Mutating a Nanobody Against a YCII Domain-Containing Protein

The target was a YCII domain-containing protein from a Rubrivivax species, possibly a single domain of that protein: MKEFILFMYNDALNAEAANDGEKWDNYFSNLHATGRFDGGSFIGLGLKFQKGQADQMSETDMDGIIRVRAESMAEAKVFLIGNPTYEAGGTVEIRELPRDE

The starting nanobody, numbered sequentially like the target, was: QVQLVESGGGVVQAGGSLRLSCAASGSIEGIPVVAWYRQAPGNVRRLVAAISSDSALTNYEDSVRGRFTISRDNAENTVSLQMNSLKPEDTAIYYCNVAEDDEETGRLIESWGQGTQVTVSS

Backbone model:
């Protein structure tokens, strides 16, 4: 079983729906029930550092992450159902987190 | 790539039931996800239900949860959607979908059926 990370972006067409606490509570409740949830976090403001360059504000509109276990990217797509960002027309990016060993 | 053919659509009264079937041209046993989508007139195609290869992971759109049941029969290479307590808002073309990873590109390979019409009259 592989690990995937969902990146939620704050570009939803319906921002009120994307940030609805009850919808997020329902989504996490369903996610916990699958036994496939490995944690998540909101992502706040950030800084970017590059050797020899001035520090910069991060300008990504990413505002959250969720980690899930699935057998493949195709299976990981199942977790988009009911995700408040996705259902509100926002972007959810799914990346595999490769395992060492 | 498998070929998919949906059947079981039709006209039904509100509160009624229909069972949709999707026949695959080859084995679906190793296919990671099989799903049903629907598209109402003037709307985008939306995911309704999905089921994993071992049936251990299922998920449903909230509006159909508790009313619809997705299942797969690997021996018959079929996928089904049992639809109970149908409502007029369930009226749509229903599409069967399979998805698997393309190891060479990292993209998904998806196959779609032609769709079957479900019409729920009040």
């Amino acid at each position: 079983m592989k690990e995937f990370i969902l990146f939620m972006y704050n570009d939803a067409l319906n921002a009120e729906a994307a940030n609805d606490g009850e919808k997020w509570d329902n989504y996490f409740s369903n996610l916990h029930a699958t036994g496939r949830f490995d944690g998540g976090s909101f992502i706040g403001l950030g800084l970017k550092f590059q050797k020899g360059q001035a520090d910069q504000m991060s300008e990504t509109d990413m505002d959250g992450i969720i980690r899930v276990r699935a057998e493949s990217m195709a299976e990981a797509k199942v977790f988009l159902i009911g995700n408040p960002t996705y259902e509100a027309g926002g972007t959810v990016e799914i990346r595999e987190l490769p395992r060492d060993e | 790539q498998v070929q998919l053919v949906e059947s079981g659509g039709g006209v039904v009264q509100a509160g009624g039931s229909l069972r949709l079937s999707c026949a695959a041209s080859g084995s679906i046993e190793g296919i990671p996800v099989v799903a049903w989508y629907r598209q109402a007139p003037g709307n985008v195609r939306r995911l309704v239900a999905a089921i994993s290869s071992d049936s251990a992971l299922t998920n449903y759109e909230d509006s159909v949860r508790g009313r619809f049941t997705i299942s797969r029969d690997n021996a018959e290479n079929t996928v089904s959607l049992q639809m109970n307590s149908l409502k007029p808002e369930d009226t749509a073309i229903y599409y069967c979908n399979v998805a698997e990873d393309d190891e060479e590109t990292g993209r998904l390979i998806e196959s779609w059926g032609q769709g079957t019409q479900v019409t729920v009259s009040s």

All structures and effects described here were computed from models of the binding interface rather than measured.

The first step, A50→F + A56→Y in the nanobody's CDR2, gave a poorer predicted binder than the starting design. F50 lay against target V78, as alanine had, while position 56 had no consistent target contact with either side chain. Nearby, binder N59 lost its hydrogen bonds to the backbone of target V78 and I81. The aromatic rings thus reached no new partners, and one or both may have disturbed their surroundings. The starting design remained the current lead.

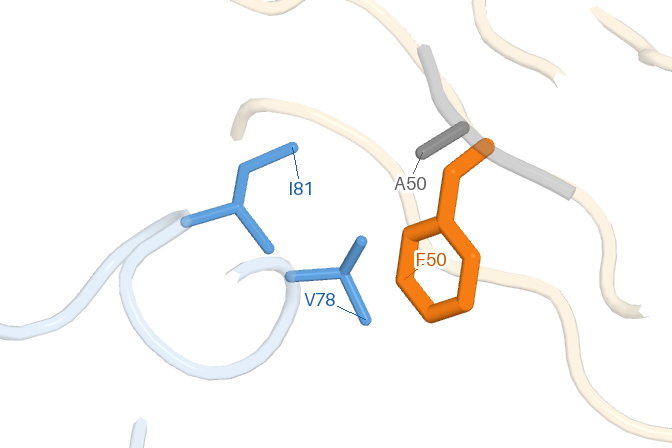
A50→F near target V78 and I81, with the old side chain in gray, the new one in orange and target residues in blue. Only one of the repeated predictions is pictured each time, with dashes for its possible hydrogen bonds; the discussion ignores those that don't recur across predictions.

With D101→Y in CDR3, predicted affinity decreased. The aspartate had rested against target S72 and M73 and accepted hydrogen bonds from the backbone of M73 and A74. Tyrosine kept only the contact with M73, which binder L108 no longer touched. A new salt bridge from binder E103 to target K2 apparently could not make up for losing a compact carboxylate suited to backbone NH groups.

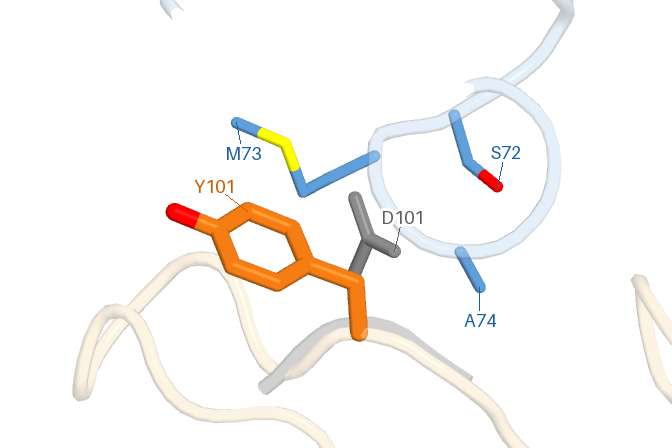
D101→Y beside target S72, M73 and A74.

S52→D + A99→G scored far below the current lead, and the complex could not be modeled reliably. In CDR2, S52 had sat against target E75, so aspartate may have brought two negative charges together. In CDR3, A99 had only grazed target A74, but glycine could have loosened the loop. Their effects could not be separated.

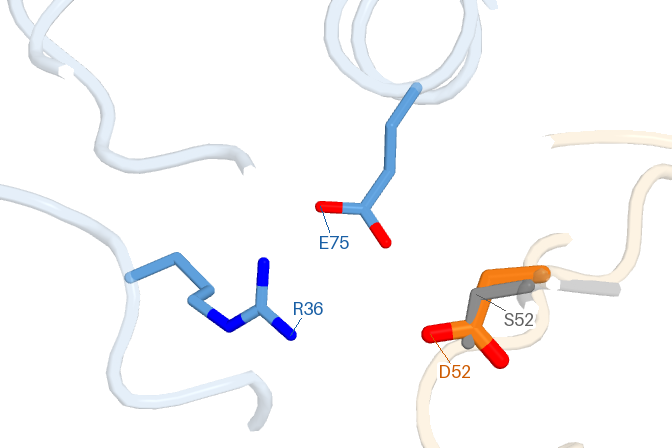
S52→D with target R36 and E75.

S52→K + D101→E was computed to be strongly unfavorable, again leaving the binding geometry uncertain. Lysine might have complemented target E75, but it needs much more room than serine. Glutamate preserved the charge of D101 while adding a methylene group, possibly putting the carboxylate out of register with the backbone of target M73 and A74.

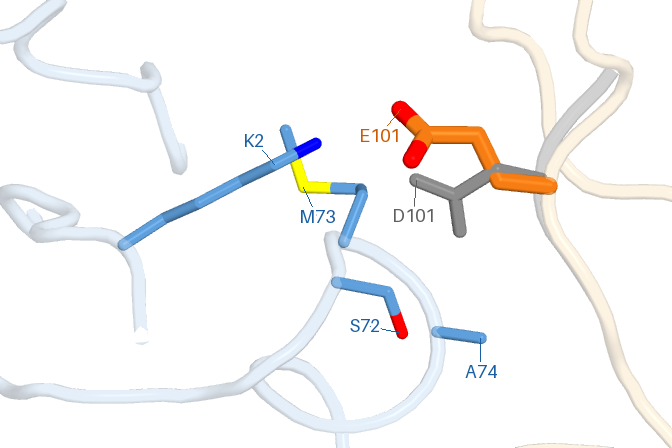
D101→E near target K2, S72, M73 and A74, with the variant laid onto the earlier design's pose.

The single mutation S52→R produced a much poorer predicted binder, with no dependable model of the complex. Here position 52 alone was responsible. A positive charge in place of the serine touching target E75 was not enough, which suggested that size mattered more at this site than charge complementarity.

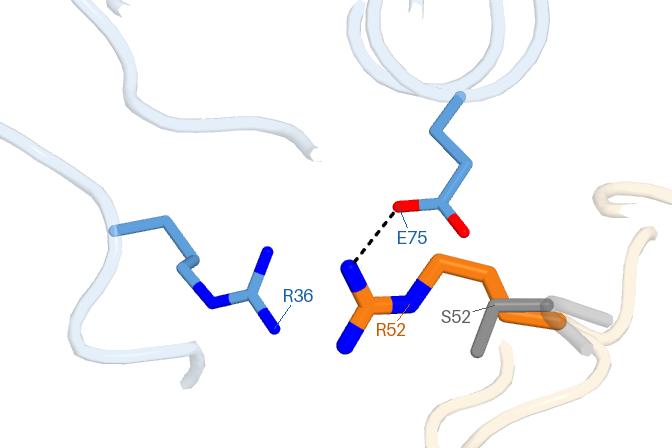
S52→R with target R36 and E75.

Predicted affinity fell sharply with P32→R + L57→N, and the nanobody had no well-defined placement. P32 in CDR1 had touched target A74, while L57 in CDR2 had nestled among target T34, E75, V78 and F79. Polar asparagine would be a poor match for that largely nonpolar patch, and arginine would replace a compact, rigid ring with a long charged chain. Either could have caused the decline.

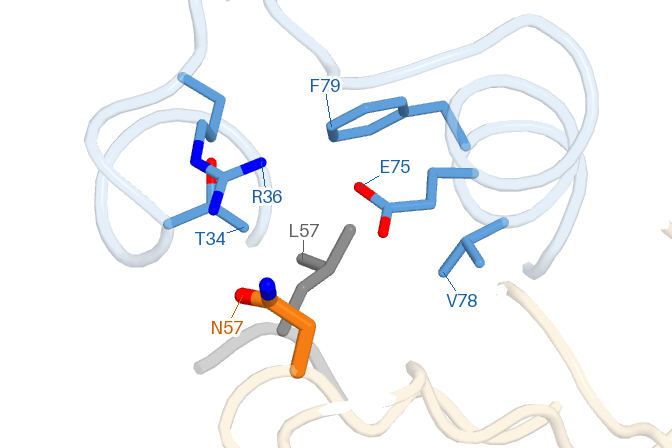
L57→N among target T34, R36, E75, V78 and F79.

P32→T + L108→S also scored far below the current lead and yielded no trustworthy arrangement of the two proteins. Proline had contacted target A74, and L108 in CDR3 had covered both M73 and A74. The two mutations placed hydroxyl groups where hydrocarbon had met hydrocarbon, probably weakening the nonpolar cover over these helix residues.

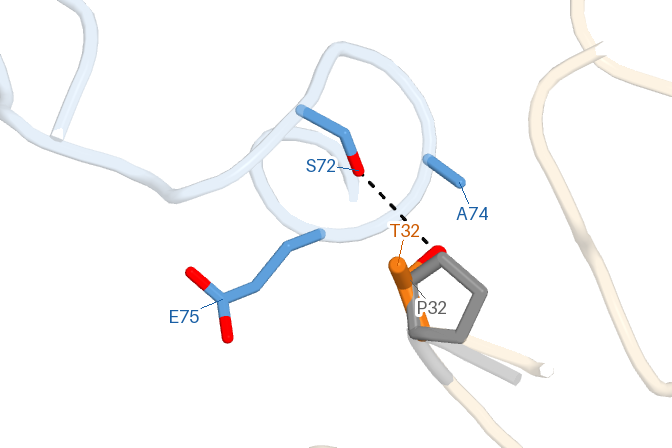
P32→T near target S72, A74 and E75.

On its own, L108→S was computed to be strongly unfavorable, and the docking remained uncertain. Serine is probably too short and polar to replace leucine against target M73 and A74. This mutation was sufficient to account for the preceding result, which therefore said little about threonine at binder position 32.

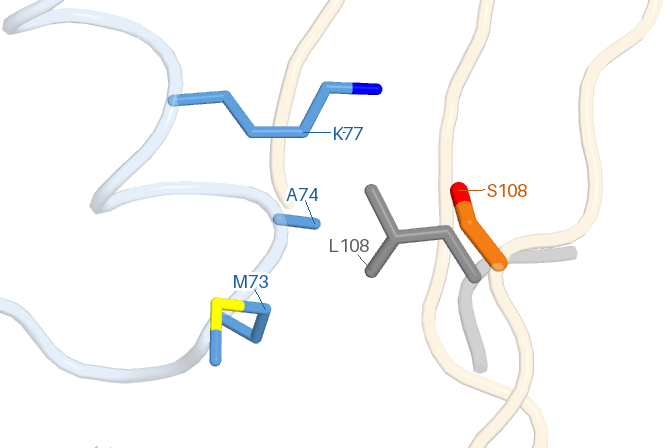
L108→S near target M73, A74 and K77.

L57→M + E100→D caused a large decrease in predicted affinity. Methionine retained leucine's partners, target T34, E75, V78 and F79, and also reached R36. Position 100 in CDR3 only brushed target A74 before and after, and binder D101 gained a hydrogen bond to target S72. These contacts did not explain the decline, and none of the first nine steps was carried forward.

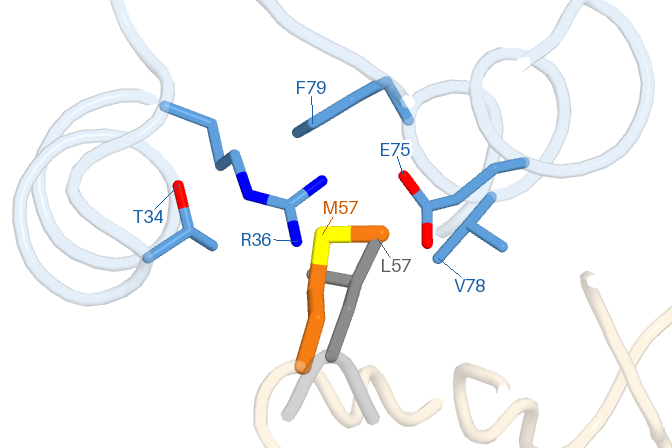
L57→M among target T34, R36, E75, V78 and F79.

A56→S gave a better predicted binder and became the current lead. Alanine had made no lasting contact with the target, whereas serine formed a hydrogen bond to target R36. A hydroxyl can accept a hydrogen bond from arginine while adding very little bulk, so the gain probably came from engaging a new partner without crowding CDR2.

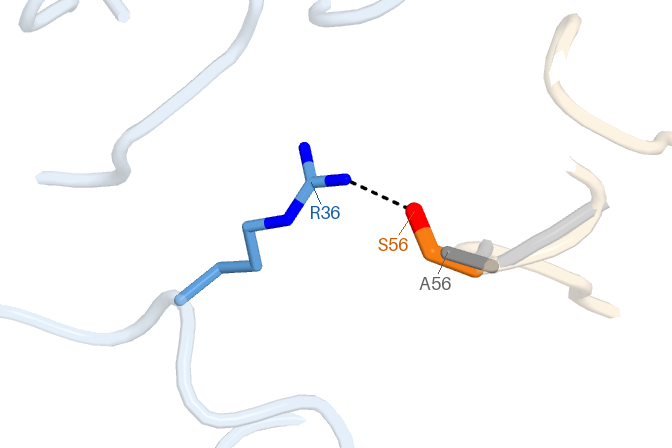
A56→S and target R36.

Predicted affinity increased again with A99→M + I109→L in CDR3, and both mutations were kept. Where alanine had scarcely reached target A74, methionine lay against A74 and K77; its flexible, nonpolar chain could suit both a methyl group and the hydrocarbon stem of lysine. Binder D101 exchanged simple contact with target S72 for a hydrogen bond and drew against A74. Neither residue at position 109 touched the target consistently, making M99 the likelier contributor, although it was not tested alone.

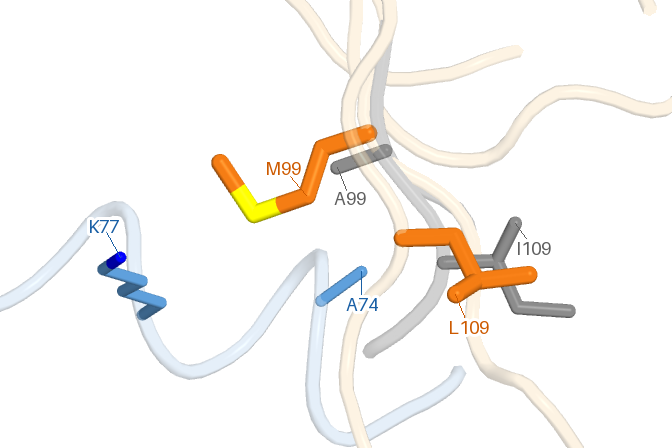
A99→M + I109→L with target A74 and K77.

S52→K, introduced alone into this new lead, scored far below it. Lysine kept serine's contact with target E75 and formed salt bridges to E71 and E75, while binder E110 gained one to target K77. However, the lysine also came close to the positive charge of target R36. Binder S56 lost its hydrogen bond to R36, and L57 lost contact with target E75 and V78. Repulsion and the disruption of these neighbors appeared to outweigh the new ion pairs.

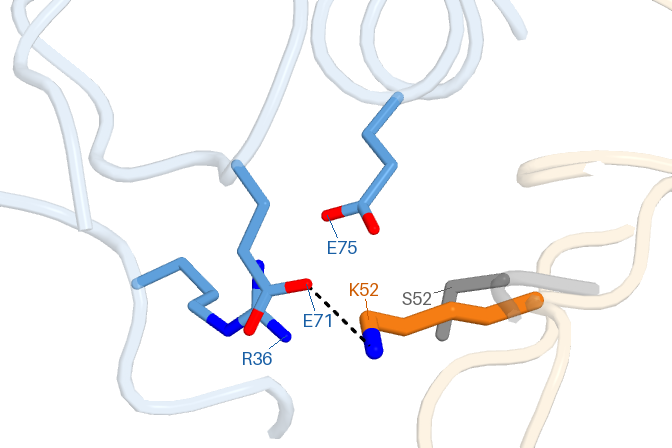
S52→K among target R36, E71 and E75.

N59→Q in CDR2 left predicted affinity essentially unchanged and was not adopted. Asparagine had touched target V78 and I81 and hydrogen-bonded to the backbone of both, whereas the longer glutamine kept only a contact with V78. Those hydrogen bonds apparently contributed little net benefit, so their loss was unlikely to be the whole explanation for the first step.

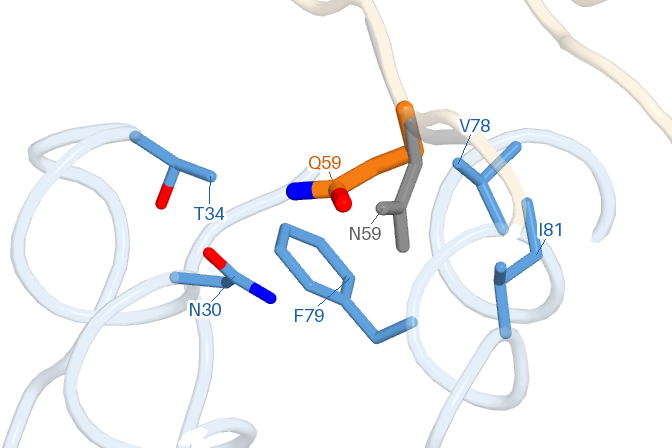
N59→Q near target N30, T34, V78, F79 and I81.

V33→K in CDR1 made a much poorer predicted binder. Valine had fitted against target A74, E75 and V78. Lysine still touched A74 and V78, but met K77 in place of E75 and formed no salt bridge. Placing a charge on this nonpolar stretch of helix, near another lysine, was the likely cost.

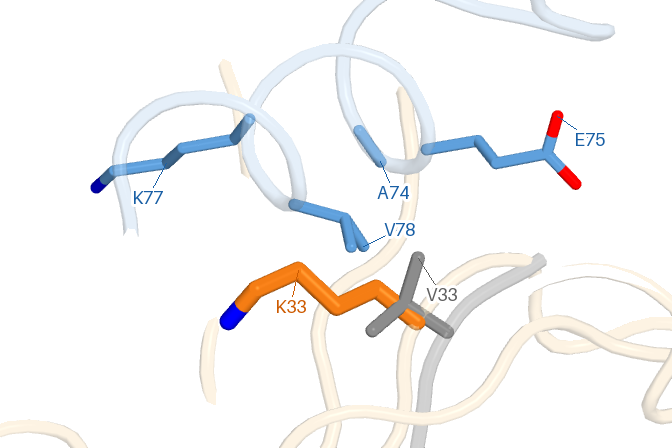
V33→K beside target A74, E75, K77 and V78.

L57→W + M99→H was computed to be highly unfavorable, with no reliable binding mode. In the current lead, L57 contacted target T34, R36, E75, V78 and F79, a site that may have been too tight for tryptophan. Histidine, stiffer and more polar than methionine, may also have fitted poorly against target A74 and K77. Neither effect was isolated.

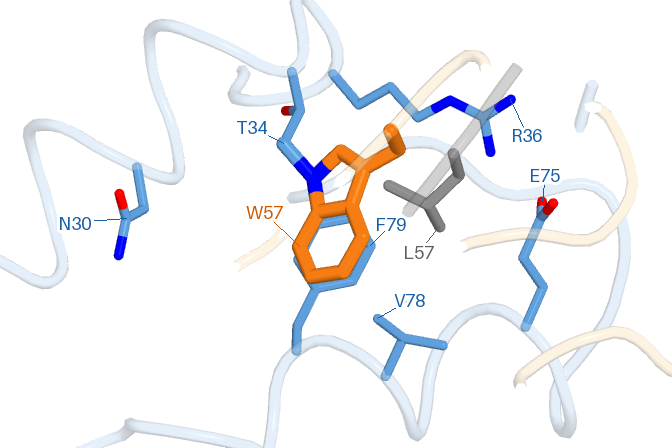
L57→W among target N30, T34, R36, E75, V78 and F79.

With S52→V + N59→D, predicted affinity dropped steeply. Valine still touched target E75, but binder L57 no longer did, perhaps because of the added branch at position 52. Aspartate kept contact with target I81 while losing V78 and both backbone hydrogen bonds. Glutamine had lost those bonds harmlessly, so the valine's bulk or the aspartate's charge was a more plausible cause.

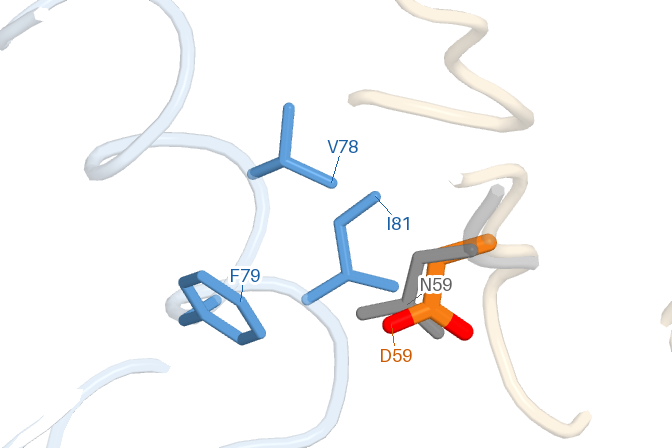
N59→D near target V78, F79 and I81.

N59→I + E100→L scored about level with the current lead, which stayed in place. Isoleucine traded asparagine's hydrogen bonds for nonpolar contact with target V78, F79 and I81, while position 100 remained at the fringe of target A74. Binder D62 gained a hydrogen bond to target N30, but L57 lost contact with target V78. The gains and losses may have canceled.

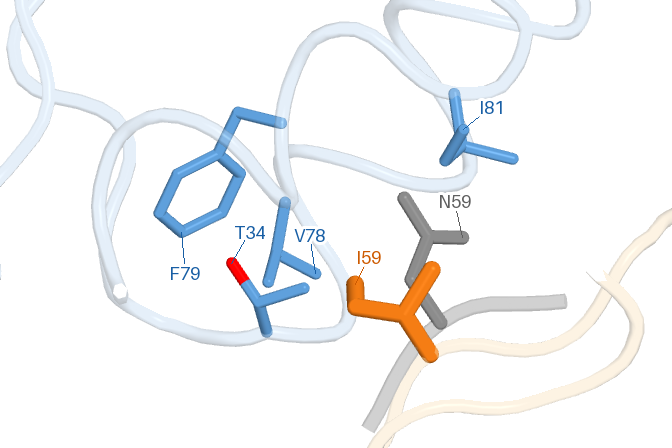
N59→I near target T34, V78, F79 and I81.

V34→A + N59→G increased predicted affinity, and the pair was carried forward. Binder position 34, in CDR1, had no stable target contact in either form. Glycine gave up asparagine's hydrogen bonds and only skimmed target V78 and I81. The contacts therefore did not explain the improvement. Relief of crowding or a subtle adjustment within the nanobody was possible, but neither mutation could be credited individually.

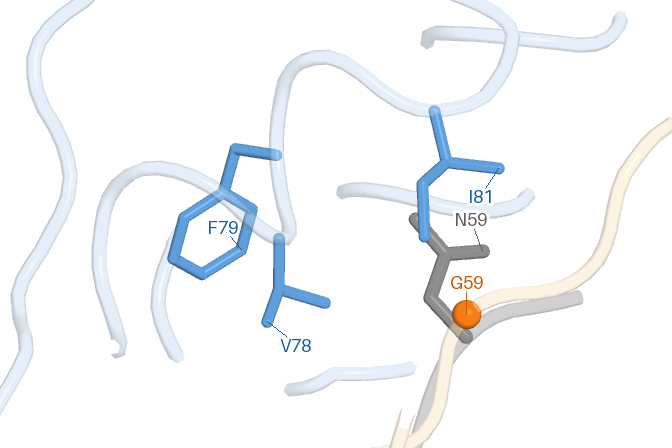
N59→G near target V78, F79 and I81.

T58→I + D101→S gave a poorer predicted binder and was discarded. Isoleucine lost threonine's marginal contact with target V78. S101 preserved the hydrogen bonds to the backbone of target M73 and A74, but lost the one to S72 and the close fit against M73. Binder P32 also lost contact with target A74. As with tyrosine at position 101, a salt bridge appeared between binder E103 and target K2 without rescuing the design. Serine probably replaced only part of aspartate's role, though I58 may have contributed.

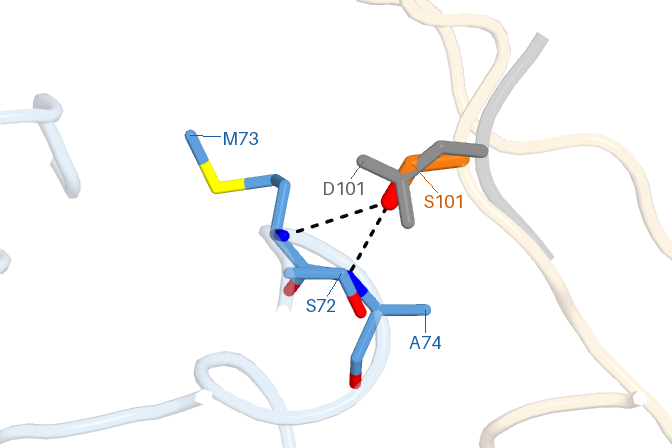
D101→S beside target S72, M73 and A74.

The best design overall carried V34→A + A56→S + N59→G + A99→M + I109→L. It scored far above the starting nanobody, and its interface was predicted with confidence. Its sequence was: QVQLVESGGGVVQAGGSLRLSCAASGSIEGIPVAAWYRQAPGNVRRLVAAISSDSSLTGYEDSVRGRFTISRDNAENTVSLQMNSLKPEDTAIYYCNVMEDDEETGRLLESWGQGTQVTVSS

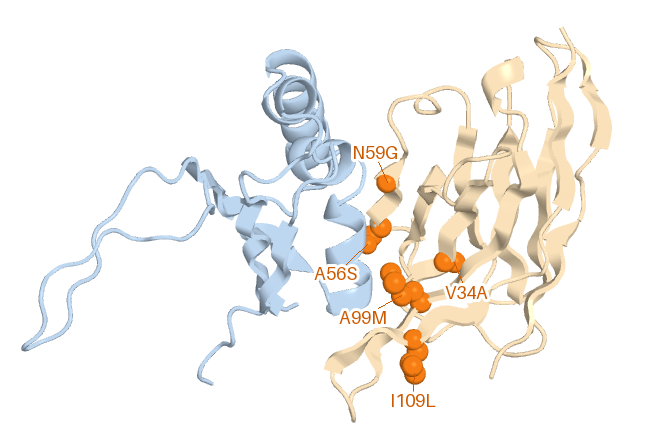
The whole final complex, with the target in pale blue, the binder in pale orange and side chains that differ from the start as orange spheres.

Taken together, the predictions favored nonpolar coverage of the target helix running from M73 to F79. Binder P32, V33, M99 and L108 surrounded target A74, with L108 also covering M73 and M99 reaching K77. Binder V33, A50 and L57 met target V78, and L57 extended to T34, R36 and F79. At the edges, framework residues L47 and R65 touched target I81 and N30, respectively, though neither was varied. The preferred polar groups were short: S56 to bond with target R36, D101 to bond with S72 and the backbone of M73 and A74, and a small serine at position 52 beside E75. Position 59 did not need its hydrogen bonds, and the best design had glycine there.

The predictions argued against long, positively charged residues at binder position 52, lysine at 33, serine at 108 and tyrosine at 101. Every variant that replaced S52, L57 or D101 scored lower, although many carried a second mutation. New salt bridges did not compensate when neighboring contacts were lost, so the models favored preserving the close nonpolar fit and adding modest side chains that reached a nearby partner.